# Mutating a helical minibinder against a Phenylobacterium AMP-binding enzyme

A loop aspartate stood out at the site on this target, an AMP-binding enzyme from Phenylobacterium sp. In the starting model, lysine, leucine and histidine side chains from a 90-residue minibinder gathered around it. All structures and binding outcomes here were computed, with each verdict resting on how a structure predictor rated the interface and none on a measurement.

Target sequence: MVDDLVRNRTEDGAADILTVGGVRIDAGEIERVIEGHDSVAEAACVGAADGVHAYVVVASDARATDVLEADLKGLVRRDVGPAAAPVEVRFLSGLPRAKSGAVVRRILRKVAAGDLSNLGDPASLVEPAVLDELLKSPASA

Starting binder sequence: SLEGYTDEQKEEVYKARIRKGQRIEREGKRLHAEAERRRRAARPGSEAAERYSKASDKYMRIIVQAQLDIKVAKKLLRHARERIERARAQ

A model of the two together, with the target as the first chain:
């Protein structure tokens, strides 16, 4: 249960700060820990009402597997803390990016909250196909 | 696959990947900037403007991929060097 969720900059730049049971959790720290794993190319972590959601792009000679997901959750639990472990890890072929190349965390925050409405114009992204990946939620069943 | 490589051999591979990624990033940035210049010079809504916009998007994807490849290779290089240092300390 997340006690408090703070955005401290623009929707597409700053990492979220969560408070869970009085513990401060910096989603940016979780991103950096996940990106330390040899199999990870990049990650974006966002806060939602249920906790941290991680969106992960695997390195080109690695594979997205359930074992990797468990390993990443375990890594965060050990290096940051039990409350910081992501409640959800999703593997993507790439993160959603504006024409500038900047990651659009606003889209990820909406997806993590279960709000799939108004994710923006697909043509505004460098690679619109990433929206199709995000709309294929395992939880949509 | 780097299975069977020593950490010293992996170090050389990662350094080469960094150099290659940097070459791709530089050329991608050059091509992206040129596509953007041509897009801005074309009449808004024209077929030429659309063609250059698509080229700009393509080069941005190439730049992003190169930046990720460099970042991963730098991380793997750091980890390989750490393993080499641990082995030498024994």
């Amino acid at each position: 249960m997340v006690d408090d969720l703070v955005r401290n900059r623009t929707e597409d730049g700053a990492a979220d700060i969560l408070t869970v049971g009085g513990v401060r959790i910096d989603a940016g720290e979780i991103e950096r820990v996940i990106e330390g794993h040899d199999s990870v190319a990049e990650a974006a972590c966002v806060g939602a009402a249920d906790g941290v959601h991680a969106y992960v792009v695997v390195a080109s000679d690695a594979r997205a597997t359930d074992v990797l997901e468990a390993d990443l959750k375990g890594l965060v639990r050990r290096d940051v803390g039990p409350a910081a472990a992501p409640v959800e890890v999703r593997f993507l072929s790439g993160l959603p990016r504006a024409k500038s190349g900047a990651v659009v965390r606003r889209i990820l925050r909406k997806v993590a909250a279960g709000d799939l409405s108004n994710l923006g114009d697909p043509a505004s992204l460098v690679e619109p196909a990433v929206l199709d990946e995000l709309l294929k939620s395992p939880a949509s069943a | 696959s780097l299975e069977g490589y020593t950490d010293e051999q992996k170090e050389e591979v990662y350094k080469a990947r960094i150099r290659k990624g940097q070459r791709i990033e530089r050329e991608g940035k050059r091509l992206h900037a040129e596509a953007e210049r041509r897009r801005r010079a074309a009449r808004p809504g024209s077929e030429a403007a659309e063609r250059y916009s698509k080229a700009s998007d393509k080069y941005m994807r190439i730049i992003v991929q190169a930046q990720l490849d460099i970042k991963v290779a730098k991380k793997l290089l750091r980890h390989a060097r750490e393993r080499i240092e641990r082995a030498r300390a024994q």

Each candidate was built on and compared with the working design, meaning the best design up to that point.

## Candidate 1: p.Arg61Ile

The mutation p.Arg61Ile gave a far poorer predicted binder. On the binder's second helix, Arg61 had rested against target Val126 and Glu127, with a hydrogen bond to the Val126 backbone and a salt bridge to Glu127. With isoleucine, the binder could not be placed reliably. A short, branched hydrocarbon can form neither polar interaction, although this candidate alone could not show which loss mattered.

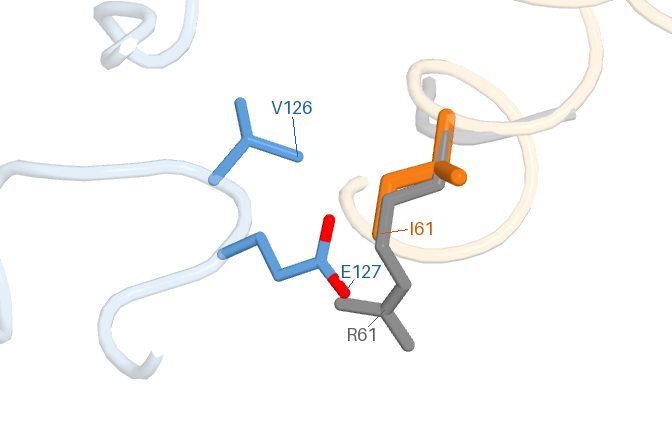
Binder p.Arg61Ile near target Val126 and Glu127, with the old side chain in gray, the new one in orange and target residues in blue. These views use one predicted model apiece and draw its polar contacts as dashes; a bond that most other predictions lack is treated as absent in the text.

## Candidate 2: p.Ala73Ser

Predicted binding was stronger with p.Ala73Ser, which entered the working design. Neither alanine nor serine at this second-helix position kept a consistent contact with the target. Serine adds a small hydroxyl group, but the contacts did not explain the gain.

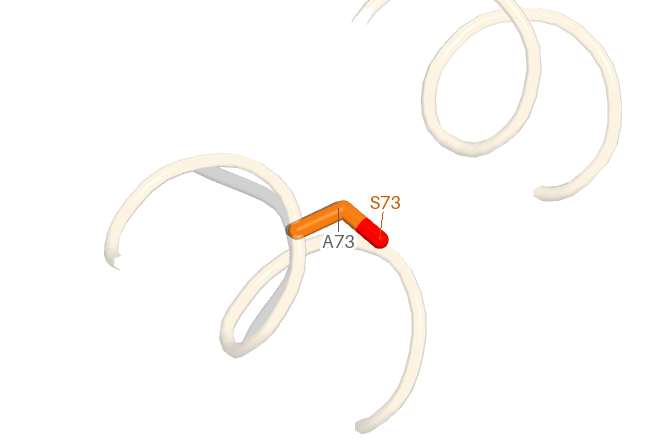
Binder p.Ala73Ser, with no target residue near enough to draw.

## Candidate 3: p.Arg61Tyr

With p.Arg61Tyr, the modelled interface deteriorated sharply. Tyrosine still lay against target Val126 and Glu127, but it lacked arginine's backbone hydrogen bond and salt bridge, and binder Met60 lost touch with target Gly101. Covering this loop was apparently not enough. The rigid ring may have held its hydroxyl in an unsuitable place to replace arginine's polar tip.

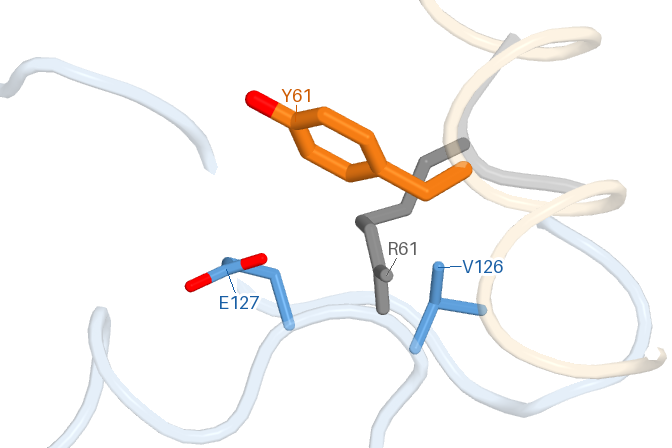
Binder p.Arg61Tyr beside target Val126 and Glu127.

## Candidate 4: p.Val72Met

The p.Val72Met candidate came out far behind in the prediction. Binder Val72, on the second helix, had sat against Ala41 in a target strand, and the methionine variant yielded no dependable binding arrangement. Both side chains are hydrophobic, so shape was the likelier problem: the longer methionine may not have fitted where the helix approached the target closely.

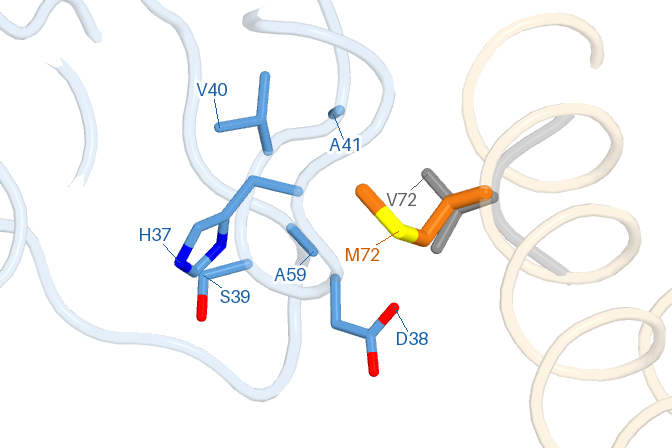
Binder p.Val72Met overlaid on the earlier design's pose, with target residues His37 through Ala41 and Ala59.

## Candidate 5: p.Gln65Lys

The mutation p.Gln65Lys was predicted to weaken binding greatly. Gln65, on the binder's second helix, had only grazed target Ser60, yet the lysine variant had no well-defined position on the target. Extra positive charge on an already basic helix may have been unfavorable, but so slight a contact did not account for the size of the loss.

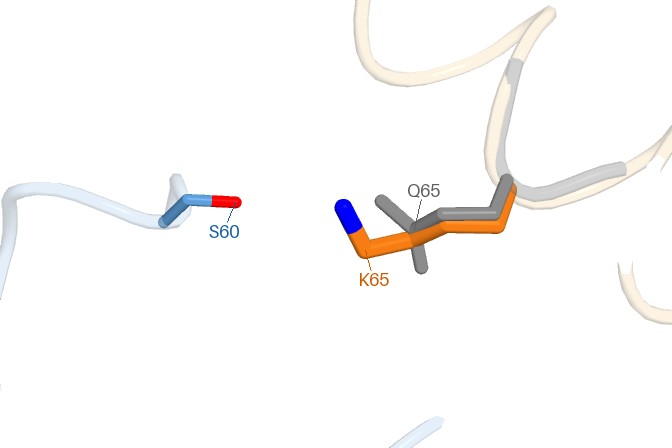
Binder p.Gln65Lys superimposed on the earlier design's pose, near target Ser60.

## Candidate 6: p.Lys71Leu

Predicted binding was much weaker after p.Lys71Leu. Binder Lys71 had reached from the second helix to form a salt bridge with Glu35 on a target helix. Leucine made no lasting contact, and the binder adopted a different pose. This suggested that the charge pair helped set the binder's position, a role that a shorter, uncharged side chain could not fill.

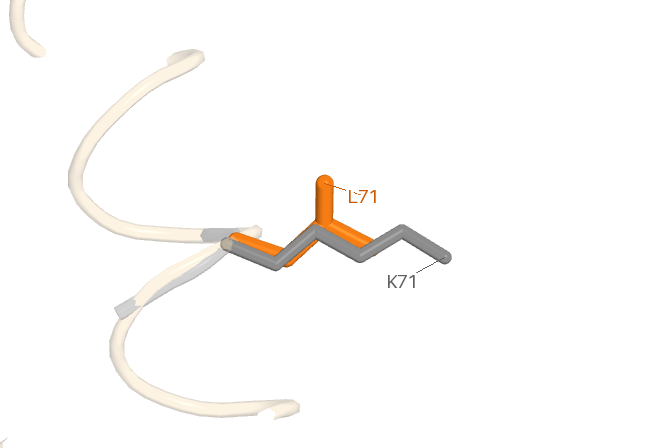
Binder p.Lys71Leu, with the old binder overlaid on the new pose and no target residue close enough to show.

## Candidate 7: p.Val64Ser

The p.Val64Ser variant was a much poorer predicted binder. Val64, midway along the binder's contact helix, had leaned on target Arg97, whereas serine found no stable partner. The pose shifted, separating binder Met60 from target Val126, ending the packing of binder Arg61 against target Glu127 and breaking the hydrogen bond from binder Lys75 to the target's Glu35 backbone. Arginine offers hydrocarbon surface as well as charge, and valine probably provided a nonpolar support that serine could not.

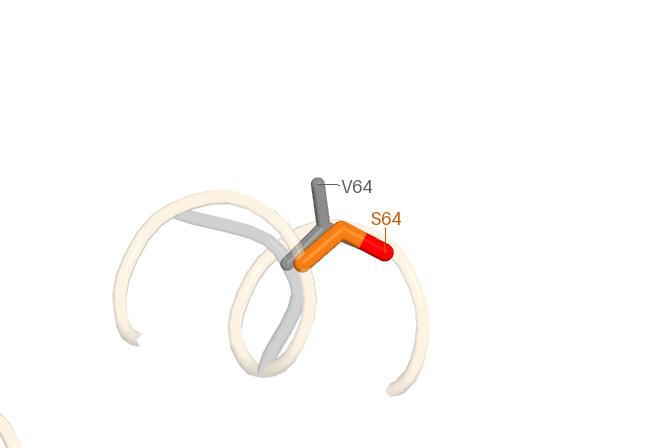
Binder p.Val64Ser, with the old binder fitted onto the new pose and no target residue within drawing range.

## Candidate 8: p.Asp57Trp

The modelled interface deteriorated with p.Asp57Trp. Binder Asp57, on the second helix, had lain against target Lys99 and formed a salt bridge with it. Tryptophan still touched Lys99 and also reached target Leu125 and Val126, while binder Leu68 gained contact with target Ala41. However, the charge pair was gone, and binder Met60 parted from target Ser100 and Gly101. The added packing apparently did not make up for these losses.

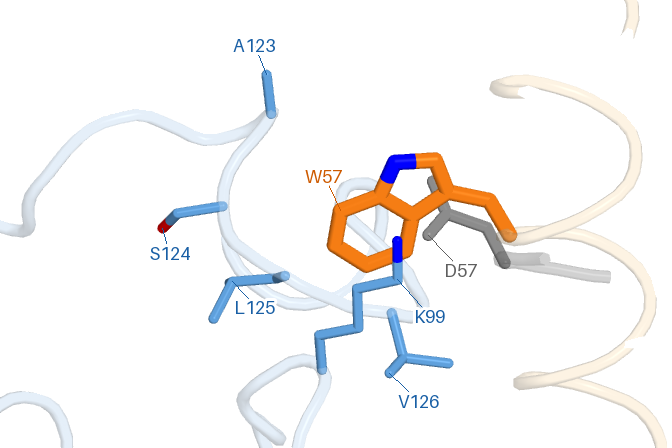
Binder p.Asp57Trp with target Lys99 and residues Ala123 through Val126.

## Candidate 9: p.Arg61Gln

The p.Arg61Gln candidate came out ahead in the prediction, and Gln61 joined Ser73 in the working design. Glutamine gave up the salt bridge to target Glu127, but it remained against Val126 and Glu127 and preserved the hydrogen bond to the Val126 backbone. Positive charge was therefore dispensable here. Taken with the isoleucine and tyrosine results, this pointed to the backbone hydrogen bond as the important feature, one that glutamine's flexible amide can donate. Why glutamine surpassed arginine was not clear from the contacts.

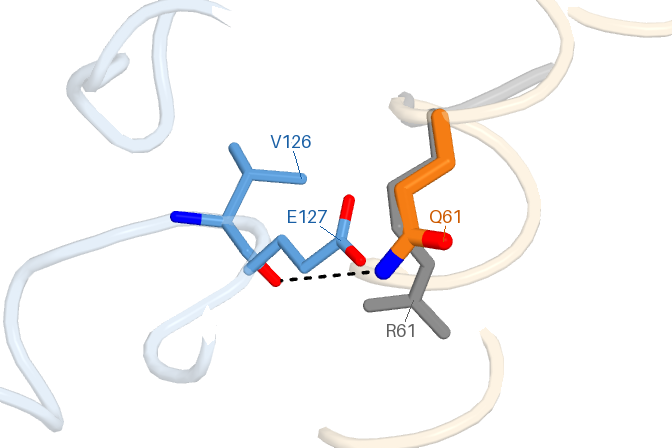
Binder p.Arg61Gln next to target Val126 and Glu127.

## Candidate 10: p.Arg17Phe

With p.Arg17Phe, predicted binding fell steeply. Arg17, on the binder's first helix, had formed a salt bridge with target Asp61 at the start but only brushed it in the working design. The phenylalanine variant could not be docked with confidence. A nonpolar ring is a poor partner for a carboxylate, though losing such a marginal contact did not explain so large an effect.

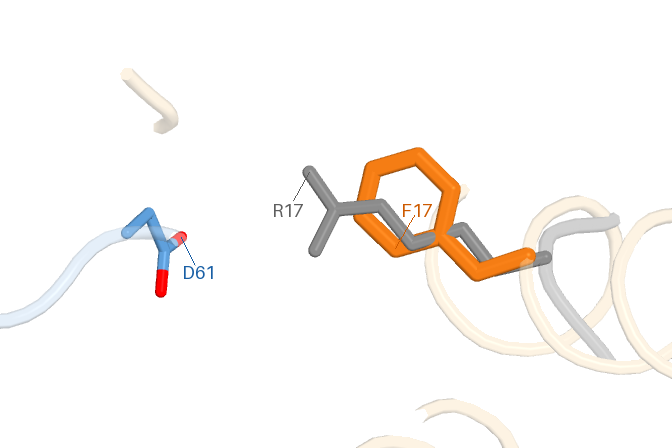
Binder p.Arg17Phe placed onto the earlier design's pose, near target Asp61.

## Candidate 11: p.Asp57Glu

The mutation p.Asp57Glu produced a far poorer predicted binder. Glutamate kept the negative charge but merely skimmed target Lys99, where aspartate had made close contact and a salt bridge. Binder Met60 also lost its contact with target Ser100, as did binder Gln61 with target Glu127. The extra methylene probably misplaced the carboxylate, implying that reach mattered as well as charge.

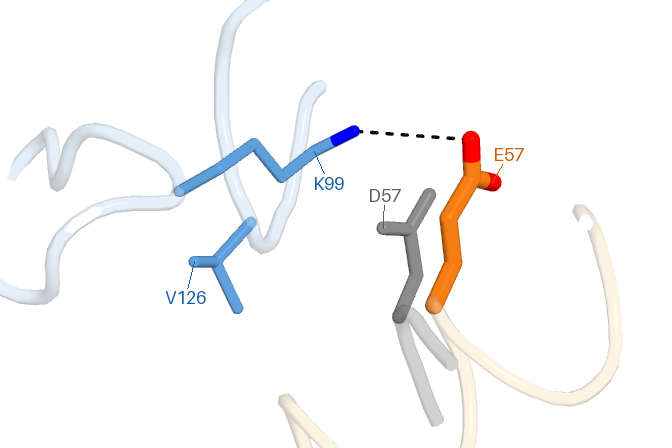
Binder p.Asp57Glu with target Lys99 and Val126.

## Candidate 12: p.Lys75Ala

The modelled interface deteriorated severely after p.Lys75Ala. Lys75, on the binder's second helix, had hydrogen-bonded to the backbone of target Glu35, His37 and Val40 while lying along Gly36 and Asp38. Alanine retained none of this, and the binder took up another pose. Lysine's ammonium group suits a cluster of backbone carbonyls where a helix runs into a loop, so it probably served as an anchor.

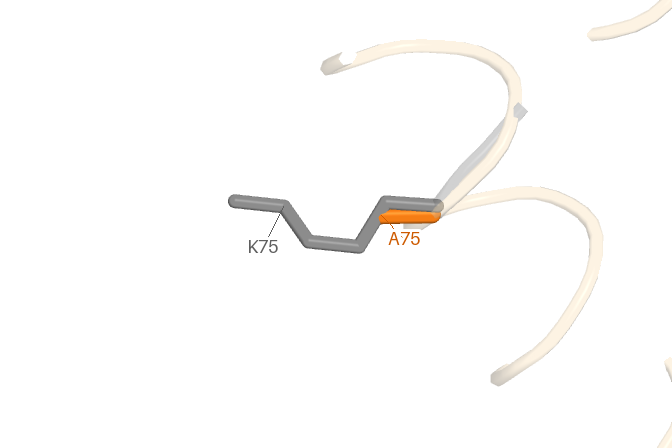
Binder p.Lys75Ala, with the old binder superimposed on the new pose and no target residue near enough to appear.

## Candidate 13: p.Leu76Arg

The mutation p.Leu76Arg was predicted to strengthen binding and was carried forward with Gln61 and Ser73. Leu76, on the binder's second helix, had simply rested against target Asp38. Arginine kept that contact while adding a hydrogen bond to the Asp38 backbone and a salt bridge to target Asp61. Binder Leu68 also gained contact with target Ala41. A long, positive side chain seemed to suit these acidic loops better because it could span both and satisfy their polar groups.

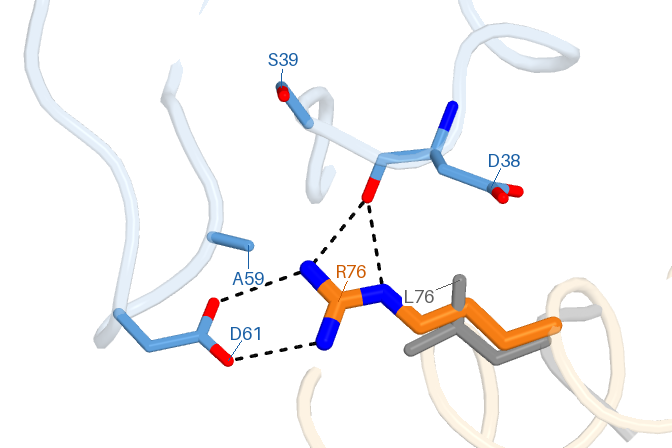
Binder p.Leu76Arg among target Asp38, Ser39, Ala59 and Asp61.

## Candidate 14: p.Met60Leu

Predicted binding was essentially unchanged by p.Met60Leu, so the working design kept methionine. From the second helix, Met60 had covered target Ser100, Gly101 and Val126, whereas leucine met target Val2 and Lys99. Binder Lys29 newly touched target Val2 and Asp3 and hydrogen-bonded to the Asp3 backbone. Meanwhile, packing was lost between binder Asp57 and target Lys99, and between binder Gln61 and target Glu127. The gains and losses may have roughly cancelled.

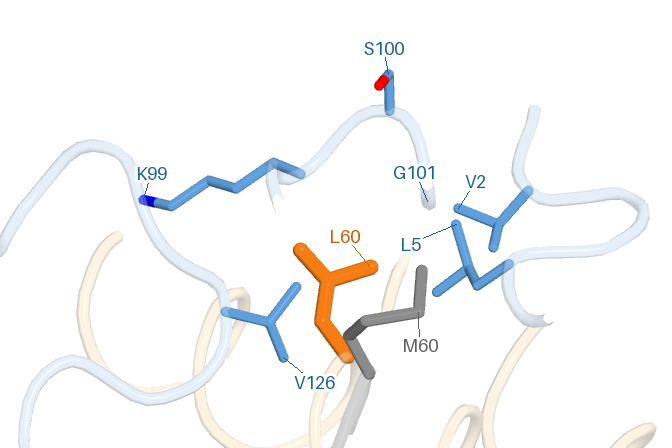
Binder p.Met60Leu with target Val2, Leu5, Lys99, Ser100, Gly101 and Val126.

## Candidate 15: p.Lys71Leu

Repeated on a working design that now contained Gln61 and Arg76, p.Lys71Leu came out far behind in the prediction. It removed the charge that paired with target Glu35, and this time no reliable pose emerged. The new contacts of binder Arg76 evidently could not stand in for that salt bridge.

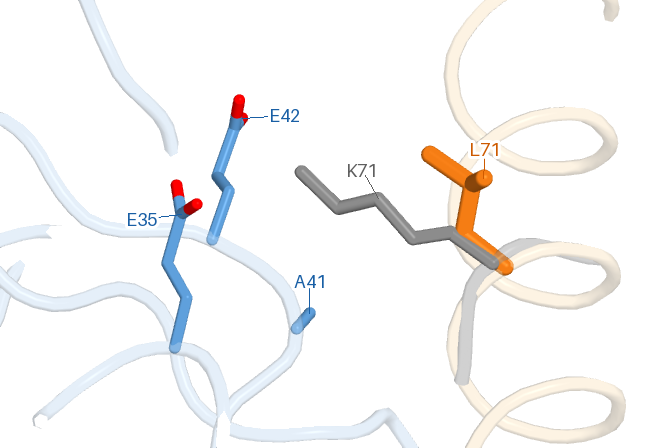
Binder p.Lys71Leu near target Glu35, Ala41 and Glu42.

## Candidate 16: p.Arg17Tyr

The p.Arg17Tyr candidate finished about level in the prediction and was not adopted. Binder Arg17 had by then regained its salt bridge with target Asp61, while tyrosine made no persistent contact, so that bridge appeared expendable. The contrast with phenylalanine might reflect tyrosine's hydroxyl or the arrival of binder Arg76 as another partner for Asp61. Because both the side chain and the background differed, these explanations could not be separated.

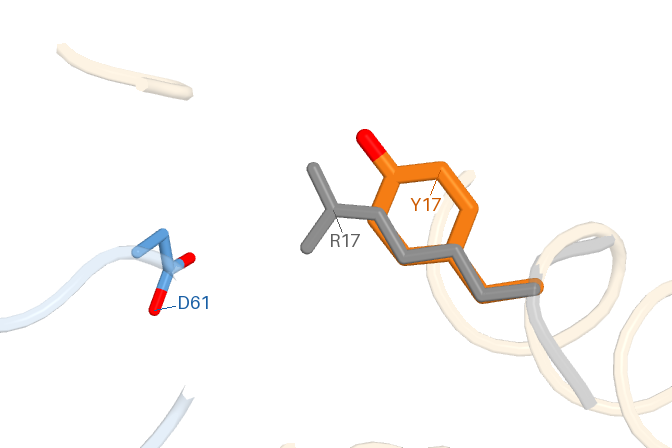
Binder p.Arg17Tyr with target Asp61.

## Candidate 17: p.Lys71Arg

The mutation p.Lys71Arg left predicted binding about the same, and lysine stayed in the working design. Arginine preserved the salt bridge with target Glu35 and added a hydrogen bond to the backbone of target Ala41, without evident benefit. Alongside the leucine results, this suggested that the main requirement was a positive charge within reach of Glu35.

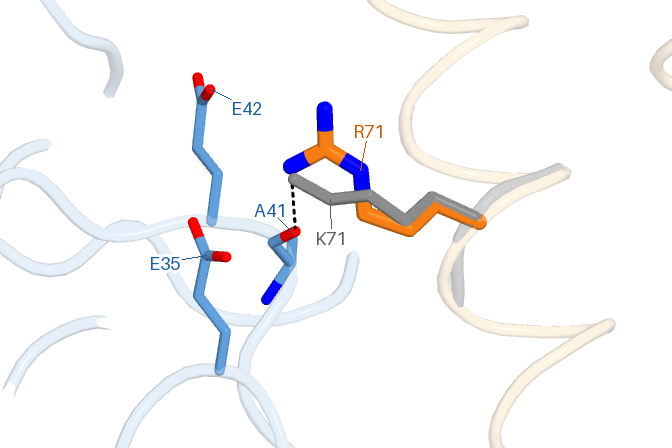
Binder p.Lys71Arg beside target Glu35, Ala41 and Glu42.

## Final design: p.Arg61Gln + p.Ala73Ser + p.Leu76Arg

The best design overall carried p.Arg61Gln + p.Ala73Ser + p.Leu76Arg. It was a far better predicted binder than the starting design, and its interface was modelled with confidence.

Final binder sequence: SLEGYTDEQKEEVYKARIRKGQRIEREGKRLHAEAERRRRAARPGSEAAERYSKASDKYMQIIVQAQLDIKVSKKRLRHARERIERARAQ

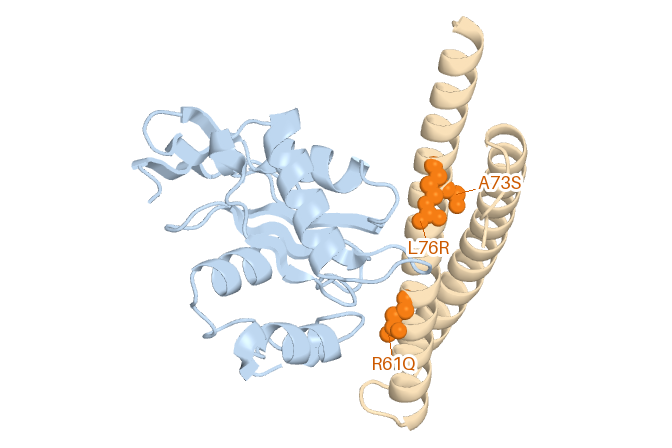
The whole final complex, with the target in pale blue, the binder in pale orange and the side chains that differ from the start as orange spheres.

## What the predictions favored

The binder's second helix carried most of the interface. Against the target's acidic patch, the predictions favored long, positive side chains: lysine or arginine at binder position 71 for target Glu35, lysine at 75 for the neighboring backbone carbonyls, and arginine at 76 for target Asp38 and Asp61. Compact hydrophobic residues suited the middle of the interface, with binder Val64 against target Arg97 and binder Val72 against target Ala41 and Ala59. Binder Leu68 and His79 also made contacts but were never varied.

At the other end, the predictions favored aspartate at binder position 57 to pair with target Lys99, and a flexible hydrogen-bond donor at 61, preferably glutamine, for the target's Val126 backbone. Binder position 60 accepted methionine or leucine, serine was preferred at 73 for no visible reason, and position 17 gave mixed results.

The changes to avoid, judging by predicted binding, were removing the positive side chains at binder positions 71 or 75, giving up the backbone hydrogen bond at 61, enlarging Asp57 or Val72, making Val64 small and polar, and introducing lysine at 65 or phenylalanine at 17.